The target is bacterial acyl carrier protein.

Target sequence: MTITTEALREFIKDNFLFGREPNFSNDESFLDMGLIDSTGVLELVGHLEREYRIKIEDDELVPDNLDSINRIVEFVVSKQAAAWC

Starting minibinder: SFEGDTPEERRERRKEGRKVAKEWAKRLRKLPPEERPEALKKILADALAAAKTEEDLKLLFDTGAALSEEIPKSEGELRWIIAVFLIKVRNALQ

Folding the sequences together gives this model.
């Protein structure tokens, strides 16, 4: 399955915003917004692994990979592409 | 899981986890803010290394979740460190 910013915004809307549309850009930092608590990150990582059939390694659990919609999309795409190479 | 994990056992584990979490939060608050991320990483790493049983890991998960509630939302770096810890504990329980 291919990740999109639209699909991820929908997941965030439904799971962290109680159905409200995200009022932030795809580049906005989740940490700066206080958007997702620690158990929320756990849920997000589980969702990405299940939905996009990737394994996120411990050393990949860093804000560079996961701290915004665009970072997550780029990270997931990179993980899926690496399986080819 | 269902194995030996009654509602009373879950309640007591959560209570103990809250107690430990408050102690860890108190230790962090005594430190200058810039030192807190590394101190928290060490606390969590030592606790994970000391865990020997499934019950130890379940307590660590409840403790980490409780600690997340003790940390203000503005402390994003600390909350991220806790999230990584919870993922590691969940993975160890599998």
């Amino acid at each position: 399955m291919t990740i999109t910013t639209e699909a991820l915004r929908e997941f965030i809307k439904d799971n962290f915003l109680f159905g409200r549309e995200p009022n932030f850009s795809n580049d906005e930092s989740f940490l700066d917004m206080g958007l997702i608590d620690s158990t929320g990150v756990l849920e997000l990582v589980g969702h990405l692994e299940r939905e996009y059939r990737i394994k996120i390694e411990d050393d990949e659990l860093v804000p560079d990979n996961l701290d915004s919609i665009n970072r997550i999309v780029e990270f997931v795409v990179s993980k899926q592409a690496a399986a080819w190479c | 899981s269902f194995e030996g994990d009654t509602p009373e056992e879950r309640r007591e584990r959560r209570k103990e986890g809250r107690k430990v979490a408050k102690e860890w939060a108190k230790r962090l608050r005594k430190l200058p803010p810039e030192e807190r991320p590394e101190a928290l990483k060490k606390i969590l790493a030592d606790a994970l290394a000391a865990a020997k049983t499934e019950e130890d890991l379940k307590l660590l998960f409840d403790t980490g979740a409780a600690l997340s509630e003790e940390i203000p939302k503005s402390e994003g770096e600390l909350r991220w460190i806790i999230a990584v810890f919870l993922i590691k504990v969940r993975n160890a329980l599998q």

All structures and effects described here come from computation, and none has been measured by experiment.

## Mutant 1: A65L

The predicted effect of A65L on binding is neutral relative to the reference, the best design so far, which for now is the starting binder. In binder helix 3, A65 only grazes target T39, and the larger leucine does no more. Binder S68 loses its hydrogen bond to target S38, and binder L86 its packing against target T39, at no evident cost.

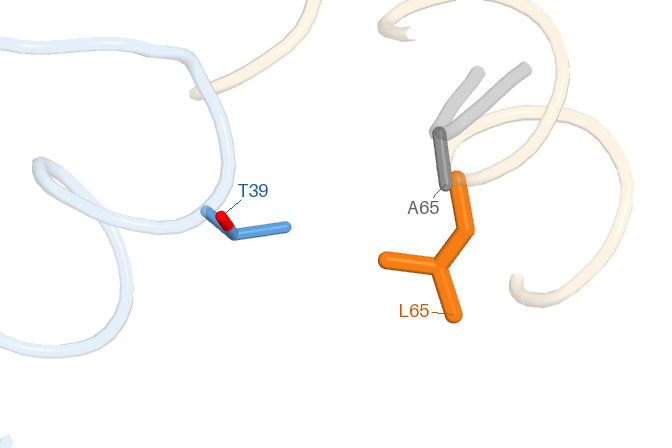
A65L beside target T39, with the old side chain in gray, the new one in orange and target residues in blue. In every panel, a dashed line is a polar contact in that particular model; the description keeps to bonds found in a majority of the models.

## Mutant 2: A83Q

Against the reference, A83Q is predicted to bind worse. The methyl group of A83, in binder helix 4, rests against target S38 and V41, whereas the glutamine mutant has no reliable bound pose. There is probably too little room for a long polar side chain.

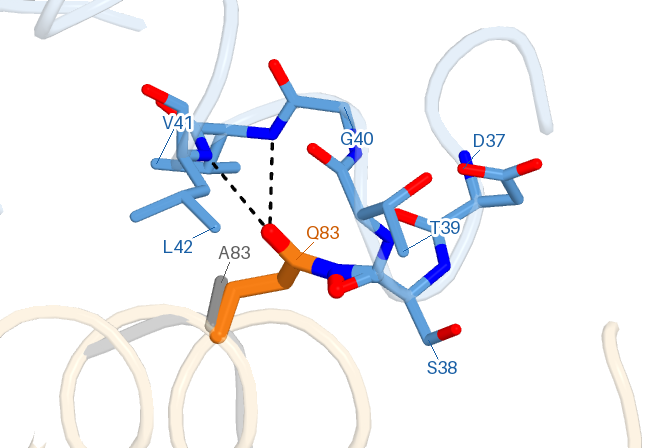
A83Q with the target stretch from D37 to L42.

## Mutant 3: R90P

Modeling suggests that the binder loses affinity with R90P. In helix 4, R90 packs against target L42 and forms a salt bridge with target E49. With proline, the binder cannot be placed confidently. Proline lacks the backbone NH needed for helical hydrogen bonding, so it may distort the helix.

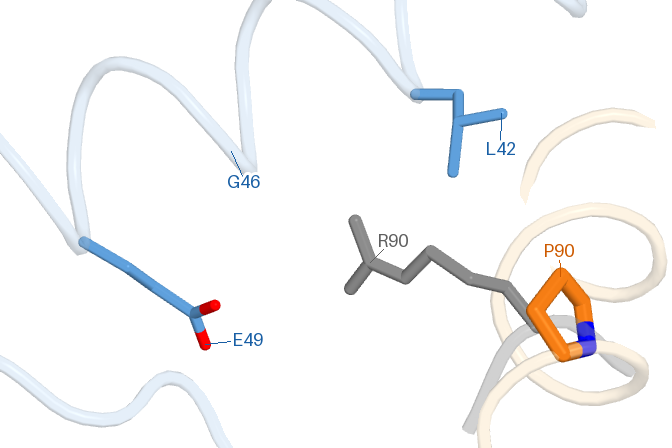
R90P with target L42, G46 and E49.

## Mutant 4: I87W

In the presence of I87W, predicted binding appears diminished. From helix 4, I87 meets a hydrophobic patch made of target L42, V45 and L61. Tryptophan is also hydrophobic, but leaves the pose uncertain, perhaps because its double ring is too bulky for the site.

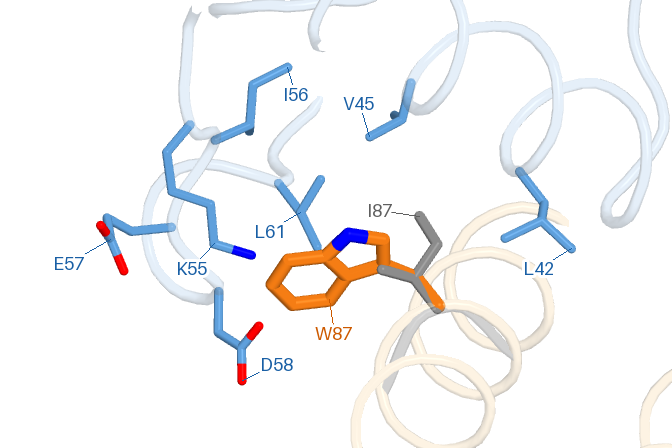
I87W laid onto the reference pose, among target residues including L42, V45, D58 and L61.

## Mutant 5: R90Y

The computed effect of R90Y on binding is neutral. Tyrosine keeps arginine's contact with target L42 but gives up the salt bridge to target E49. That charge pair seems dispensable, as salt bridges often are when water competes for both partners.

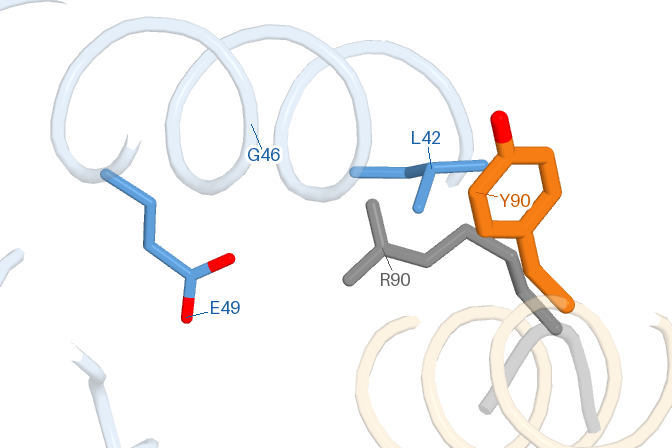
R90Y with target L42, G46 and E49.

## Mutant 6: I87Y

I87Y comes out worse than the reference in predicted binding. Isoleucine's contacts with target L42, V45 and L61 give way to a complex that cannot be modeled reliably. As with tryptophan, a large, flat ring probably fits this patch poorly.

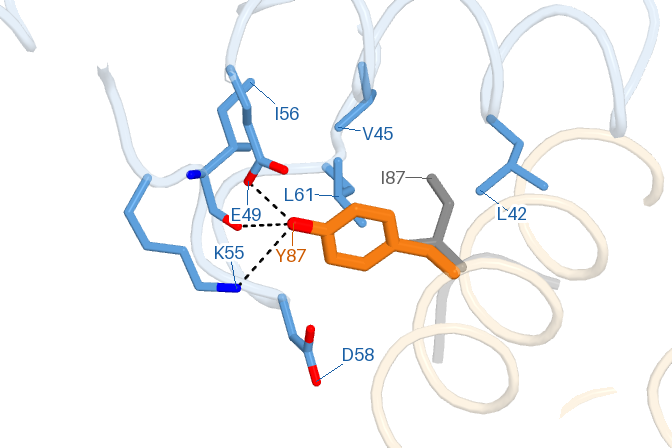
I87Y among target residues including L42, V45, E49 and L61.

## Mutant 7: N91E

Modeling suggests that the binder retains its affinity with N91E. In helix 4, N91 hardly reaches target K55 and D58. Glutamate forms a salt bridge with the lysine but also approaches the negatively charged aspartate, so attraction and repulsion may cancel. The starting binder remains the reference.

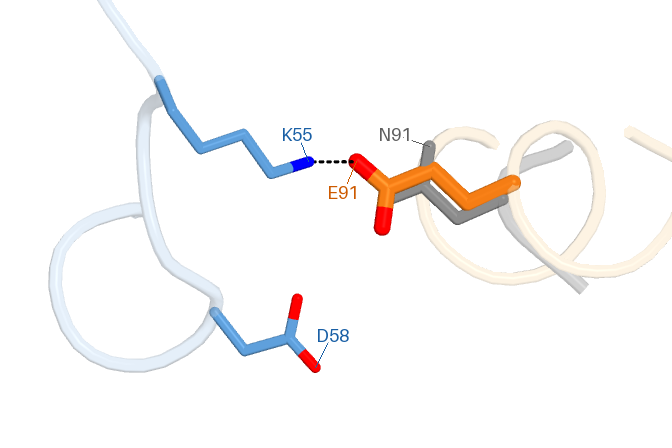
N91E with target K55 and D58.

## Mutant 8: A83G

With A83G, computed binding appears enhanced. Where alanine packs against target S38 and V41, glycine only brushes them, while binder I87 gains contact with target V41. Glycine usually costs helix stability, but removing the methyl group may let this helix settle more snugly. A83G enters the reference.

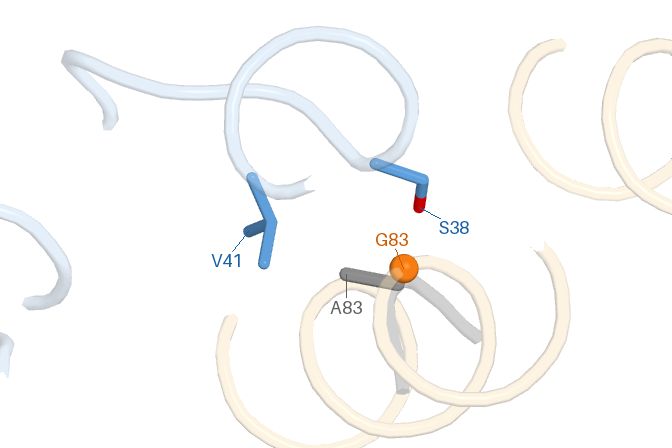
A83G with target S38 and V41.

## Mutant 9: L31V

L31V has a neutral effect on predicted binding. Binder L31 lies in a loop, where neither leucine nor valine makes lasting contact with the target, which presumably explains the indifference. The substitution is not kept.

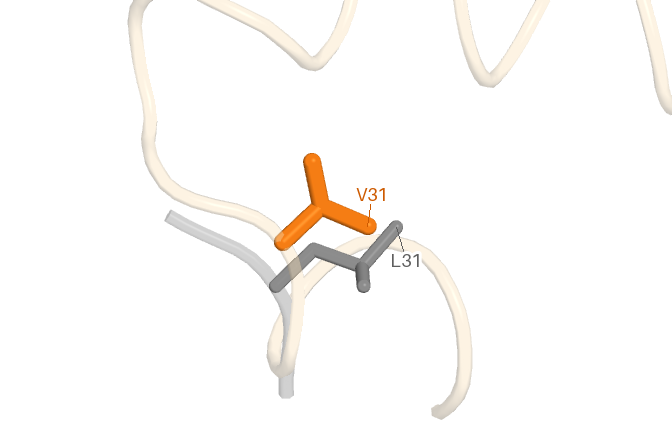
Binder substitution L31V, with no target residue near enough to draw.

## Mutant 10: I87M

Compared with the reference, I87M is predicted to bind far worse. Isoleucine now contacts target V41, L42, V45 and L61, while methionine yields no dependable pose. Hydrophobicity alone seems insufficient: a long, flexible chain may be a poor substitute for a compact, branched one.

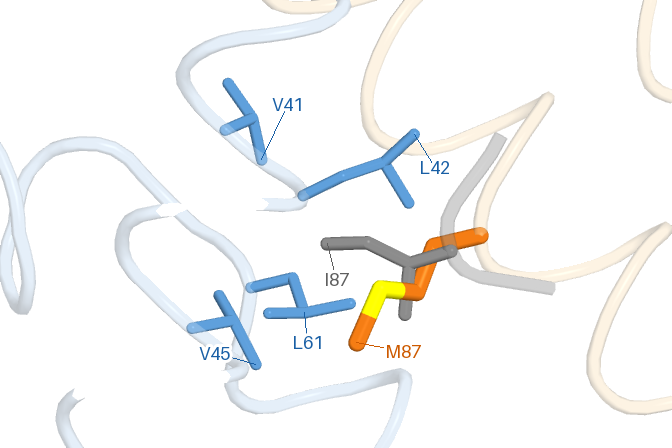
I87M with target V41, L42, V45 and L61.

## Mutant 11: I82L

Modeling indicates a loss of affinity with I82L. At this helix 4 position, both isomers pack against target S38, but the mutant lacks the hydrogen bond from binder S68 to that serine. The same bond disappears without penalty in A65L, so the contacts do not fully explain the result.

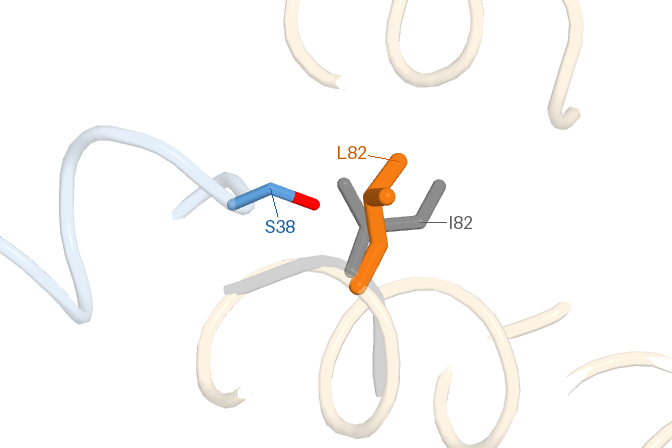
I82L beside target S38.

## Mutant 12: R90T

In the presence of R90T, modeled binding appears enhanced. In the current reference, R90 lies against target L42 without its earlier salt bridge, and threonine scarcely touches that leucine. No new contact explains the gain, though shedding a long, charged side chain with no partner may help. R90T joins A83G in the reference.

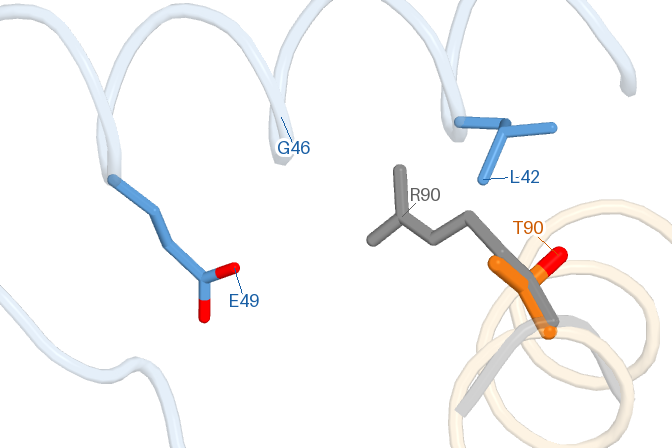
R90T with target L42, G46 and E49.

## Mutant 13: I87L

The predicted effect of I87L on binding is strongly negative. Leucine keeps isoleucine's contacts with target L42, V45 and L61 but loses V41, and binder F61 no longer packs against target L42. Moving the branch point one carbon outward may disturb how the surrounding surfaces fit together.

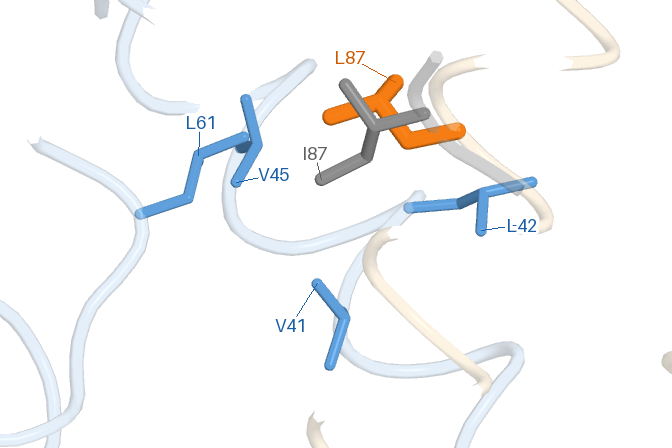
I87L with target V41, L42, V45 and L61.

## Mutant 14: R79H

Against the reference, R79H is predicted to bind better. In helix 4, R79 hydrogen-bonds through its backbone to target S38. Histidine keeps that bond, adds bonds to the serine's backbone and side chain, and rests against target D37. Its compact ring, able to donate and accept hydrogen bonds, seems well suited to this polar spot.

Elsewhere, binder K73 gains contact with target I36, while binder I87 loses contact with target V41. R79H is carried forward with A83G/R90T.

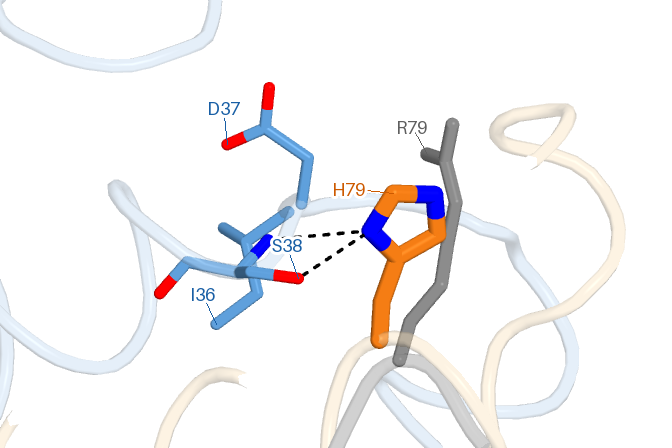
R79H with target I36, D37 and S38.

## Mutant 15: I87L alongside H79

Modeling suggests that the new reference loses much of its affinity with I87L. Leucine retains target V45 and L61 but gives up L42, which binder L86 now contacts. Binder H79 loses part of its hydrogen bonding to target S38, and binder K73 parts from target I36. The lost contacts differ from those in mutant 13, but both cases suggest that isoleucine's shape helps seat the whole binder.

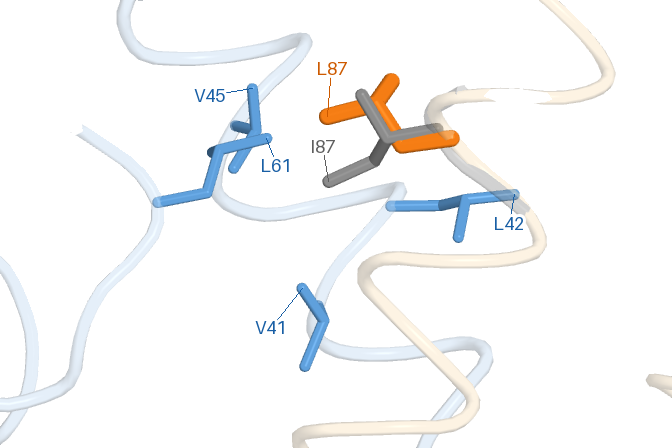
I87L with target V41, L42, V45 and L61.

## Mutant 16: F61H

With F61H, predicted binding appears diminished. From helix 3, F61 packs against target L42, whereas histidine finds no stable contact. Binder K73 also loses target I36. The smaller, more polar ring is probably a poorer partner for leucine.

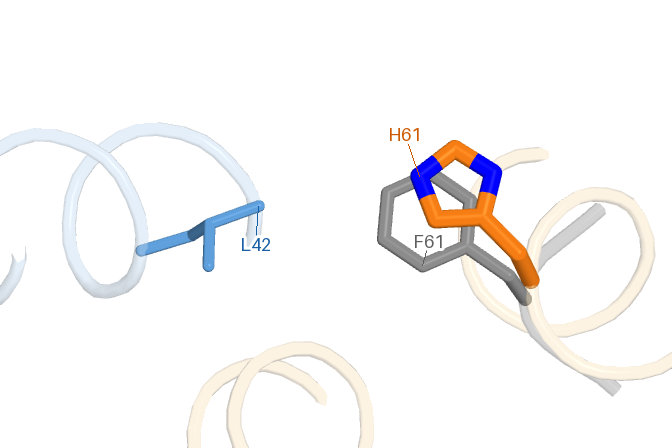
F61H beside target L42.

## Mutant 17: S68N

The computed effect of S68N on binding is neutral. In helix 3, asparagine preserves serine's hydrogen bond to target S38, adds one to that residue's backbone, and packs against target D37 and S38. Binder K73 loses contact with target I36, which may offset these gains. The reference keeps S68.

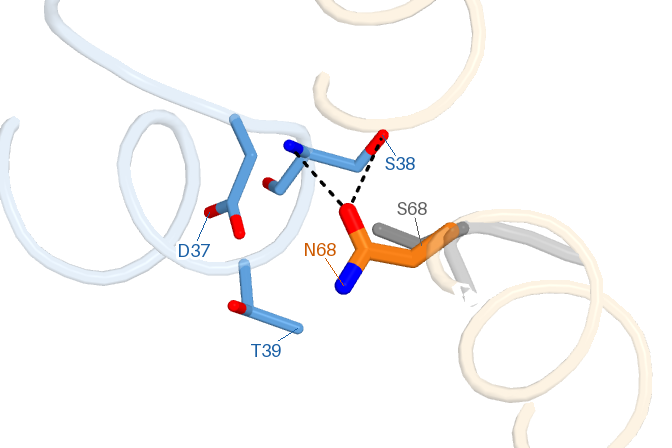
S68N with target D37, S38 and T39.

## Mutant 18: I82L alongside H79 and T90

Here I82L is equivalent to the reference in predicted binding. Leucine again preserves the packing against target S38, while binder S68 loses its bond to that serine and binder K73 loses target I36. The contacts do not reveal why this is milder than in mutant 11, but the effect evidently depends on the surrounding sequence. I82 stays.

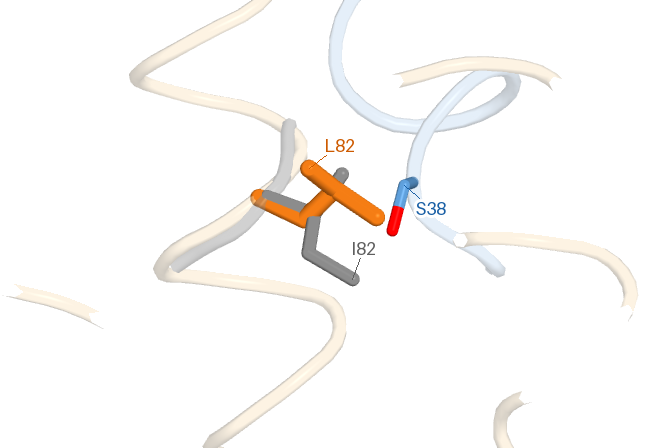
I82L beside target S38.

## What the target wants

The best design overall carries R79H/A83G/R90T. It has a confidently modeled interface and is predicted to bind far better than the starting binder.

Final sequence: SFEGDTPEERRERRKEGRKVAKEWAKRLRKLPPEERPEALKKILADALAAAKTEEDLKLLFDTGAALSEEIPKSEGELHWIIGVFLIKVTNALQ

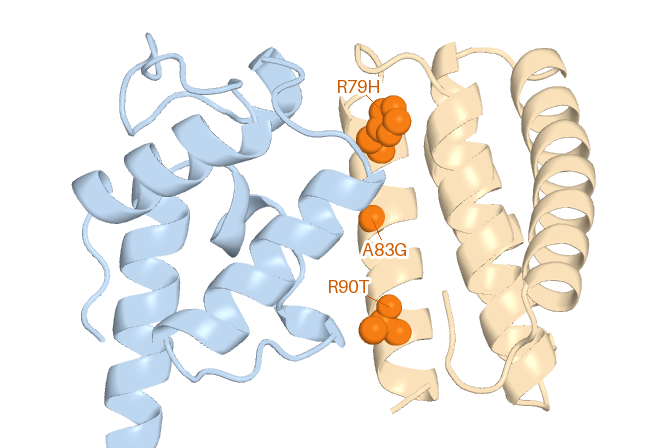
The final complex, with the target in pale blue, the binder in pale orange and the side chains changed by R79H/A83G/R90T as orange spheres.

The predictions favor a binder that lays helix 4 across the target's hydrophobic surface. Binder position 87 calls for isoleucine against target L42, V45 and L61, and position 61 does better with phenylalanine than histidine against target L42. Binder W80 spans target L31, V41, L61, V62, P63 and L66. Binder V84, L86 and K88 add packing against target L61, S38 with T39, and D58, respectively. These last four binder residues are never varied, so their importance is inferred from contacts alone.

Around target S38, the predictions favor compact hydrogen-bonding partners: histidine at binder position 79 and serine or asparagine at 68, with isoleucine the safer packing residue at 82. In the final model, binder K73 extends the interface from a loop, touching target G34 and I36 and hydrogen-bonding to the backbone of target L35.

Smaller side chains are favored at two binder positions, glycine at 83 and threonine at 90, and salt bridges to target E49 or K55 show no clear benefit. The predictions argue against glutamine at binder position 83, proline at 90, and any of the tested replacements at 87, even one as similar as leucine.